# Designing a minibinder against a DUF4377 protein from Aliidiomarina soli

The target is a DUF4377 domain-containing protein from Aliidiomarina soli, and the sequence used here may be a single domain of it. The binding site lies toward its C-terminus, where a short helix, loops and strands meet. The binder is a helical protein of 70 residues.

Target sequence: MSRHIKRMCFSLVFILAGCNSSENDEIDNAQVYQVEVAAKPTYAEPGTMHVNTLYVIATGLDGPDVRAGAITGFNHRFGSSYRLEIRRYPSTSSNEADYVHELVQVLEENEDPAGTVYEYPQVTLVDEPVYVNSQGSYMMGPYPFLCGEGVDCDTLVEMNQSGGVVRIELTLTGGDIPVTLTDWD

Starting binder: MLEEYLEKAQRLHEEVLRSGDIGLFKDVYEEVLEALREGGFSEEDAEELMEFHRRMFREVFREIMERRRQ

In silico complex, binder last:
């Protein structure tokens, strides 16, 4: 009698935990996992990827990689590394196997040391890798930058679509716009 | 065939240098792209023409900017 009653009690507890079935059903199509985001964006040549000139991969620790720019609610700051918790689930508009990625929370954020130099040694000027946006800010892909003292950033922008190749040096100077273009040639 | 296009590209870059008009680099690049679209280049020769353009760009642009610093 007592052993069978104990098994029935476990079954009843499992049935009461069936109140979790609505939460489990909502979670079944979503994966929550951590990703790491590097401080230095990667340069992509024009026409080789569906990205702006600069991008960064959020590398999955327990799940798939995703472009950081495709994580809803997350804005990567140039020169800062992150560990994020994100949620991944199928897109409601998926005629393809598309997924949505959403920021759940920022677990860690670390700015690189002041004065860190980020070099891009072969930026191709076949489109507009560096431009001035409608607000008058210098941009490299999705990232704003300040033009360093004595640096001719306007000539760099003028060389867009010239077919040339340049080296660009961005330095972590901090503030609202964290990087400054300190040299190019 | 490739040599003819290299010579043309060189003359165009020399015109950019002589004029000091960096805006002309876009016109030179368009001529290089037109040559590539006309075809007849092996993949190796097409890469060589593009590499020549990039090298001349760097040399000519550096010279023009040095002149402007005077």
């Amino acid at each position: 009698m007592s052993r069978h009653i104990k098994r029935m009690c476990f079954s009843l507890v499992f049935i009461l935990a069936g109140c979790n079935s609505s939460e489990n059903d909502e979670i079944d199509n979503a994966q929550v996992y951590q990703v790491e985001v590097a401080a230095k964006p990667t340069y992509a040549e024009p026409g080789t990827m569906h990205v702006n000139t600069l991008y960064v991969i959020a590398t999955g620790l327990d799940g798939p990689d995703v472009r950081a720019g495709a994580i809803t609610g997350f804005n990567h700051r140039f020169g800062s590394s992150y560990r994020l918790e994100i949620r991944r689930y199928p897109s409601t508009s998926s005629n393809e196997a598309d997924y949505v990625h959403e920021l759940v929370q920022v677990l860690e954020e670390n700015e690189d040391p002041a004065g860190t130099v980020y070099e891009y040694p072969q930026v191709t000027l076949v489109d507009e890798p560096v431009y001035v946006n409608s607000q008058g800010s210098y941009m490299m892909g999705p990232y704003p930058f300040l033009c360093g003292e004595g640096v001719d950033c306007d000539t760099l922008v003028e060389m867009n679509q010239s077919g040339g190749v340049v080296r660009i040096e961005l330095t972590l100077t901090g503030g609202d716009i964290p990087v400054t273009l300190t040299d190019w040639d | 065939m490739l040599e003819e296009y290299l010579e043309k590209a060189q003359r165009l870059h020399e015109e950019v240098l002589r004029s000091g008009d960096i805006g002309l680099f876009k016109d030179v690049y368009e001529e290089v792209l037109e040559a590539l679209r006309e075809g007849g280049f092996s993949e190796e020769d097409a890469e060589e023409l593009m590499e020549f353009h990039r090298r001349m760009f760097r040399e000519v642009f550096r010279e023009i900017m040095e002149r402007r610093r005077q």

All structures and effects on binding described here are computed predictions, not laboratory measurements. Each mutant is made from, and compared with, the best design so far, called the reference. Substitutions are always in the binder, and every residue numbered above 70 belongs to the target.

## 1. Histidine 53 to asparagine

Assuming the binder acquires histidine 53 to asparagine, the complex is predicted to be less stable. His53, in helix 3, hydrogen-bonds to the backbone of target Ser162 and rests against Gly163. Asparagine loses the bond and only grazes Gly163, probably because it is too short. The starting design remains the reference.

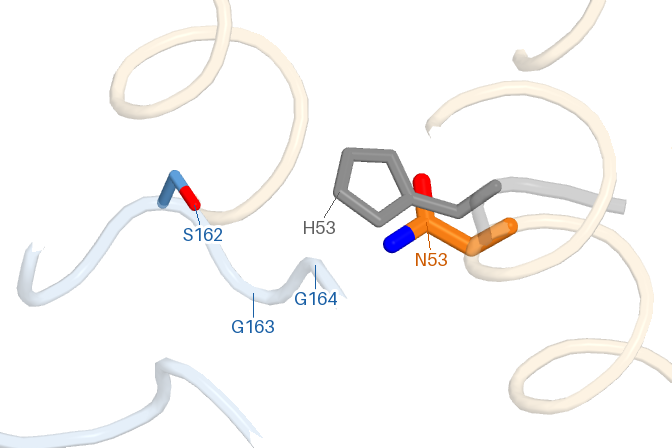
Histidine 53 to asparagine, with the old side chain in gray, the new one in orange and target Ser162, Gly163 and Gly164 in blue. Only one of the repeated predictions is pictured each time, with dashes for its possible hydrogen bonds; some don't hold up in repeat predictions, and the text doesn't count them.

## 2. Phenylalanine 25 to tyrosine

For predicted binding, phenylalanine 25 to tyrosine is detrimental. Phe25, in helix 2, lies against target Met159, whose nonpolar side chain suits an aromatic ring. The mutant has no reliable binding pose, so a poor fit for the added hydroxyl is only an inference.

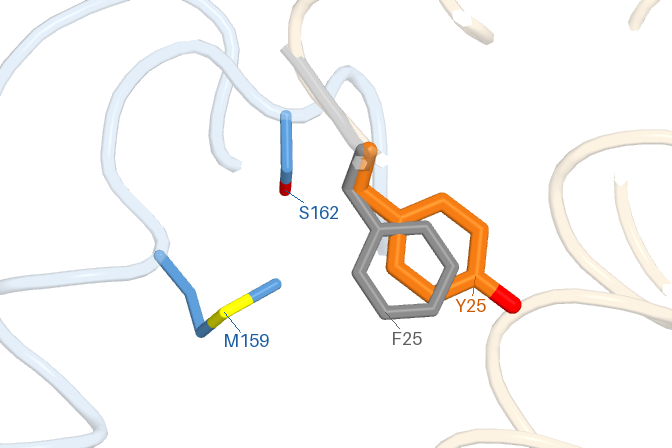
Phenylalanine 25 to tyrosine, beside target Met159 and Ser162.

## 3. Phenylalanine 57 to tyrosine

Following phenylalanine 57 to tyrosine, the modelled complex shows impaired binding. Phe57, in helix 3, covers target Met159 and Gly164, while the mutant cannot be placed with confidence. The hydroxyl may be crowded here, or buried without a partner.

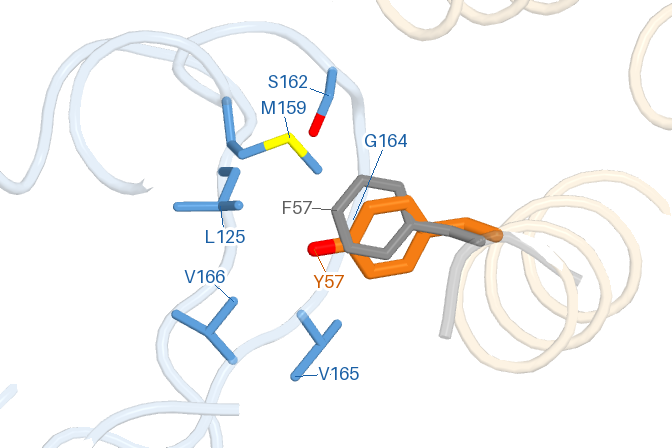
Phenylalanine 57 to tyrosine, among target residues including Leu125, Met159 and Gly164.

## 4. Tyrosine 29 to asparagine

There is reason to expect that tyrosine 29 to asparagine makes binding much weaker. Tyr29, in helix 2, spreads over target Val126, Ser162 and Gly163. The mutant's placement is uncertain, but a small amide is unlikely to cover as much surface as the ring.

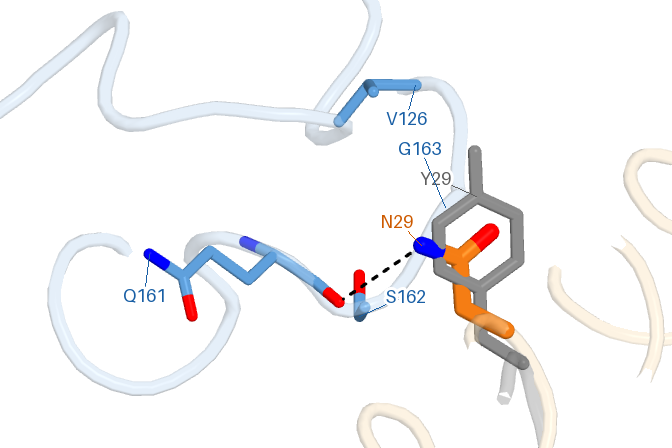
Tyrosine 29 to asparagine, with target Val126, Gln161, Ser162 and Gly163.

## 5. Lysine 26 to glutamate

With lysine 26 to glutamate, the complex is predicted to be far less stable. Lys26, in helix 2, only brushes target Glu158, Asn160, Gln161 and Ser162, yet the mutant has no dependable pose. A negative charge may be repelled by Glu158 and nearby backbone carbonyls.

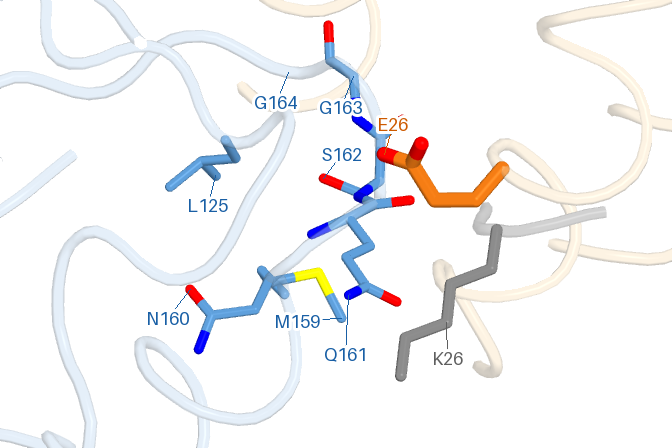
Lysine 26 to glutamate, overlaid on the reference pose near target Asn160, Gln161 and Ser162.

## 6. Phenylalanine 25 to arginine

For computed binding, phenylalanine 25 to arginine is strongly detrimental. The ring that meets target Met159 gives way to a charged side chain, and no clear pose emerges. The larger penalty than with tyrosine fits a position that prefers nonpolar groups.

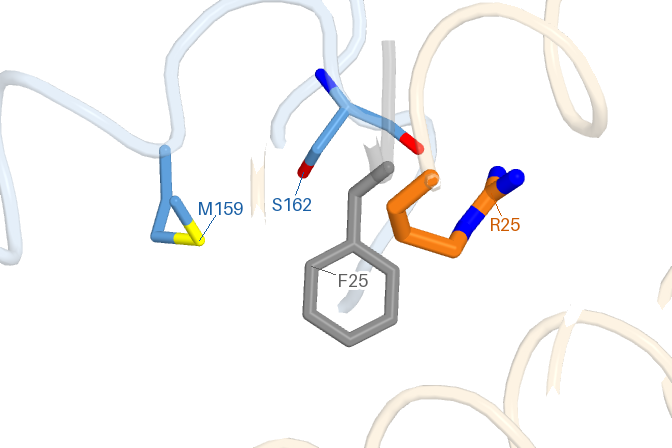
Phenylalanine 25 to arginine, overlaid on the reference pose beside target Met159 and Ser162.

## 7. Phenylalanine 57 to arginine

Following phenylalanine 57 to arginine, predicted binding is severely impaired. The ring over target Met159 and Gly164 is gone, and the mutant's position is unresolved. Burying a charge here is probably costlier still than burying tyrosine's hydroxyl.

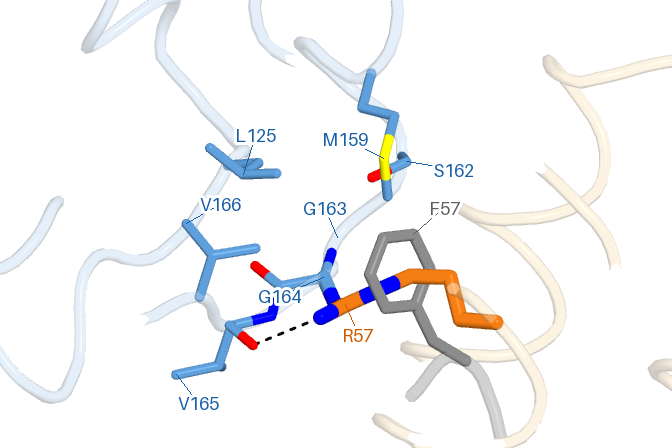
Phenylalanine 57 to arginine, among target residues including Leu125, Met159 and Gly164.

## 8. Arginine 58 to tyrosine

Arginine 58 to tyrosine is expected to make binding much weaker. Arg58, in helix 3, has only a glancing contact with target Val165, and the mutant lacks a reliable pose. So light a contact does not explain the loss, though arginine's flexibility or its charge near target Asp185 may matter.

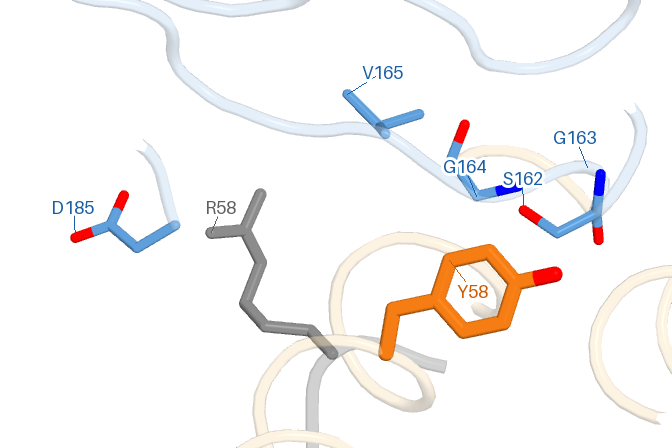
Arginine 58 to tyrosine, overlaid on the reference pose near target Val165 and Asp185.

## 9. Tyrosine 29 to glutamine and arginine 58 to lysine

Assuming the binder acquires tyrosine 29 to glutamine and arginine 58 to lysine, the modelled complex is far less stable. In the reference, Tyr29 covers target Val126, Ser162 and Gly163, and Arg58 grazes Val165. The mutant cannot be positioned reliably. Losing the ring is a plausible cause, as in mutant 4, but the two effects cannot be separated.

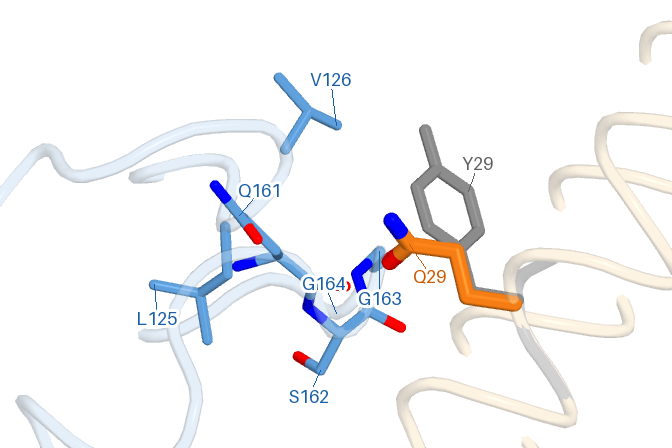
Tyrosine 29 to glutamine, overlaid on the reference pose near target Val126, Ser162 and Gly163.

## 10. Glutamate 59 to isoleucine

For predicted binding, glutamate 59 to isoleucine is beneficial. Neither side chain at this helix 3 position makes lasting contact with the target, so contacts do not explain the gain. Removing a negative charge may help indirectly, since the site includes acidic residues. This mutant becomes the reference.

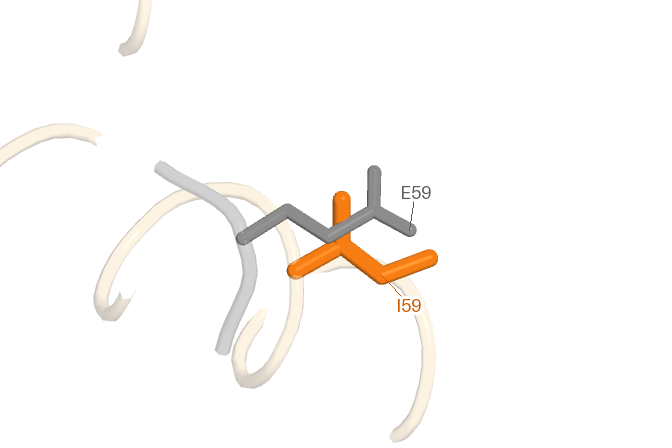
Glutamate 59 to isoleucine, with no target residue close enough to draw.

## 11. Phenylalanine 25 to leucine

Following phenylalanine 25 to leucine, the complex shows impaired binding in the prediction. In the new reference, Phe25 only skims target Met159 and Ser162. Leucine sits more firmly on Met159, and binder Lys26 settles against Ser162, so added contact does not guarantee a better design. The ring may help support the binder's own helices. Phe25 stays.

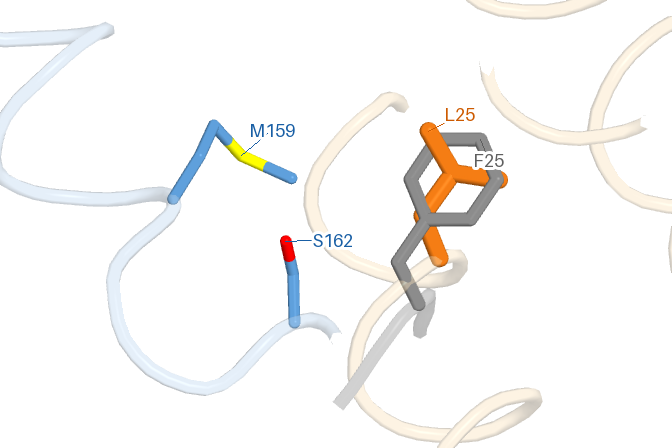
Phenylalanine 25 to leucine, beside target Met159 and Ser162.

## 12. Glutamate 4 to arginine and methionine 50 to leucine

There is reason to expect that glutamate 4 to arginine with methionine 50 to leucine makes binding stronger. Position 4, in helix 1, has no persistent target contact before or after. In helix 3, Leu50 gives up the faint touch of Met50 on target Gly163. Binder Lys26 also loses a hydrogen bond to the Glu158 backbone, and Tyr29 its contact with Gln161.

These changes do not account for the gain, which might reflect overall charge or helix stability. Neither substitution can be credited alone, and both enter the reference.

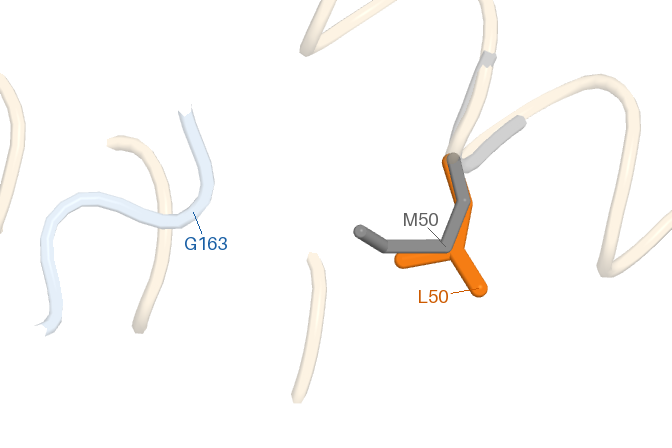
Methionine 50 to leucine, near target Gly163.

## 13. Arginine 58 to glutamine

With arginine 58 to glutamine, the complex is predicted to be less stable. Arg58 now hydrogen-bonds to the backbone of target Pro121. Glutamine bonds to the Val165 backbone instead, and binder Tyr29 gains contact with Val126. The exchange apparently does not make up for arginine's reach and charge, so Arg58 is kept.

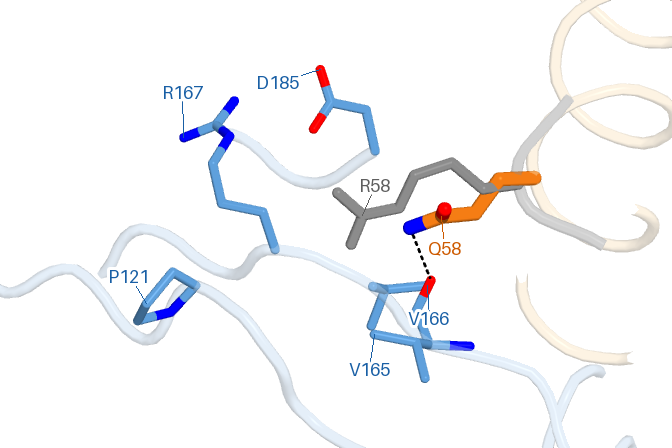
Arginine 58 to glutamine, with target residues including Pro121, Val165 and Asp185.

## 14. Isoleucine 22 to valine

For modelled binding, isoleucine 22 to valine is highly detrimental. Ile22, in helix 2, rests on target Met159, and valine touches both Glu158 and Met159. Binder Phe25, Lys26 and Tyr29 also gain contacts, with Ser162, Gln161 and Val126 respectively. The shorter side chain may let the helix shift into a poorer fit, but the contacts alone do not explain so large a loss.

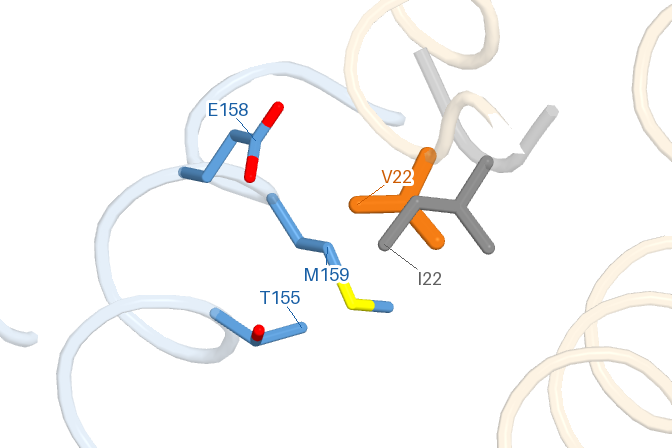
Isoleucine 22 to valine, with target Thr155, Glu158 and Met159.

## 15. Arginine 54 to isoleucine and phenylalanine 61 to tyrosine

Following arginine 54 to isoleucine and phenylalanine 61 to tyrosine, both in helix 3, computed binding is greatly impaired. Arg54 brushes target Gly163 and Val165, whereas isoleucine presses against Val165. Tyr61 keeps the contacts of Phe61 with Met159 and Trp184 but trades Thr155 for Asp185.

Elsewhere, binder Ile22 meets Thr155, Tyr29 meets Val126, and Asp21 comes close to the like-charged Glu158. That repulsion and the lost positive charge may contribute, but neither substitution is tested alone.

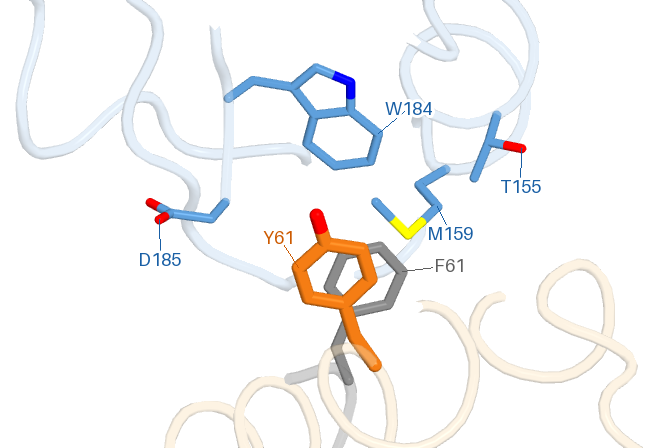
Phenylalanine 61 to tyrosine, with target Thr155, Met159, Trp184 and Asp185.

## 16. Glutamate 34 to arginine

Glutamate 34 to arginine is expected to leave binding about the same. This helix 2 position has no stable target contact with either side chain, although binder Arg58 gains a hydrogen bond to the Val165 backbone. Adding positive charge is thus no general recipe, and the reference is unchanged.

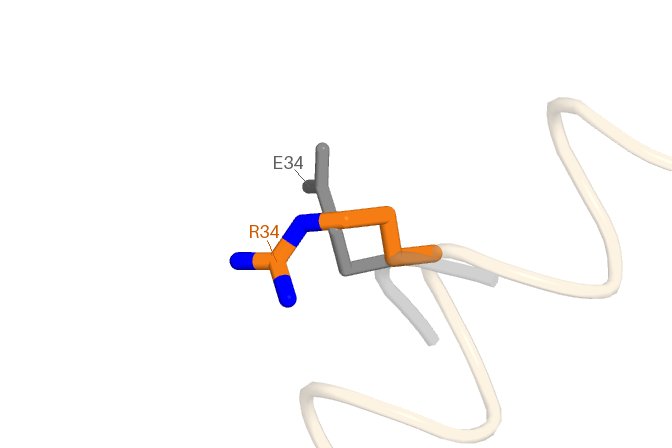
Glutamate 34 to arginine, with no target residue near enough to show.

## 17. Histidine 53 to leucine and arginine 58 to tryptophan

Assuming the binder acquires histidine 53 to leucine and arginine 58 to tryptophan, the predicted complex is far less stable. Leucine cannot make the hydrogen bond from His53 to the target Ser162 backbone, and bulky tryptophan is unlikely to reproduce the one from Arg58 to Pro121. The mutant has no trustworthy pose, and each substitution's share is unknown.

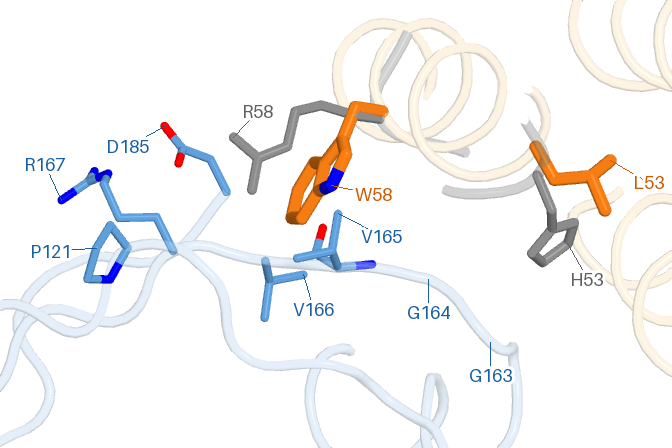
Histidine 53 to leucine and arginine 58 to tryptophan, overlaid on the reference pose near target Pro121, Gly163 and Val165.

## 18. Phenylalanine 61 to methionine

For predicted binding, phenylalanine 61 to methionine is beneficial. Phe61 contacts target Thr155, Met159 and Trp184. Methionine keeps only Met159, while binder Met65, a helical turn further on, takes over Thr155. A flexible nonpolar chain may let helix 3 seat better than a rigid ring does. This mutant becomes the reference.

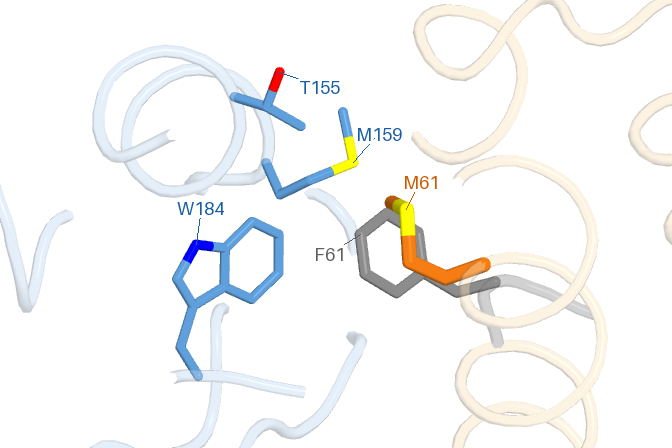
Phenylalanine 61 to methionine, with target Thr155, Met159 and Trp184.

## The best design

Mutant 18 is the best overall, with a confidently modelled interface and far better predicted binding than the starting design. It carries glutamate 4 to arginine, methionine 50 to leucine, glutamate 59 to isoleucine and phenylalanine 61 to methionine.

Final binder: MLERYLEKAQRLHEEVLRSGDIGLFKDVYEEVLEALREGGFSEEDAEELLEFHRRMFRIVMREIMERRRQ

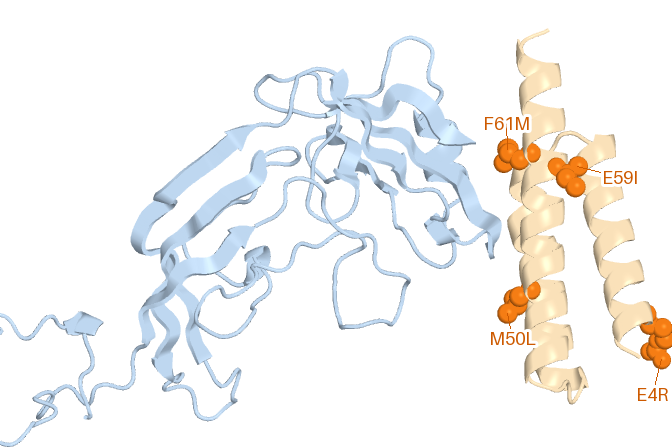
The final complex, with the target in pale blue, the binder in pale orange and side chains that differ from the start as orange spheres.

## What the target wants from a binder

The predictions favor nonpolar side chains around target Met159: isoleucine at binder position 22, phenylalanine at 57 and methionine at 61. Phe57 also covers Leu125 and Gly164, and Met65 extends the patch to Thr155. Phenylalanine is preferred at 25 despite its light contact.

Along the adjoining loop and strands, the models favor the ring of Tyr29 over target Ser162 and Gly163, and side chains that can hydrogen-bond to backbone: His53 to Ser162 and Arg58 to Pro121. Binder Arg54 and Arg58 both lie against target Val165.

The predictions argue against hydroxyls or positive charges at binder positions 25 and 57, shorter side chains at 22, 29 and 53, a negative charge at 26, and replacing Arg58. Positions outside the interface can improve predicted binding, while extra contacts alone are a poor guide to it.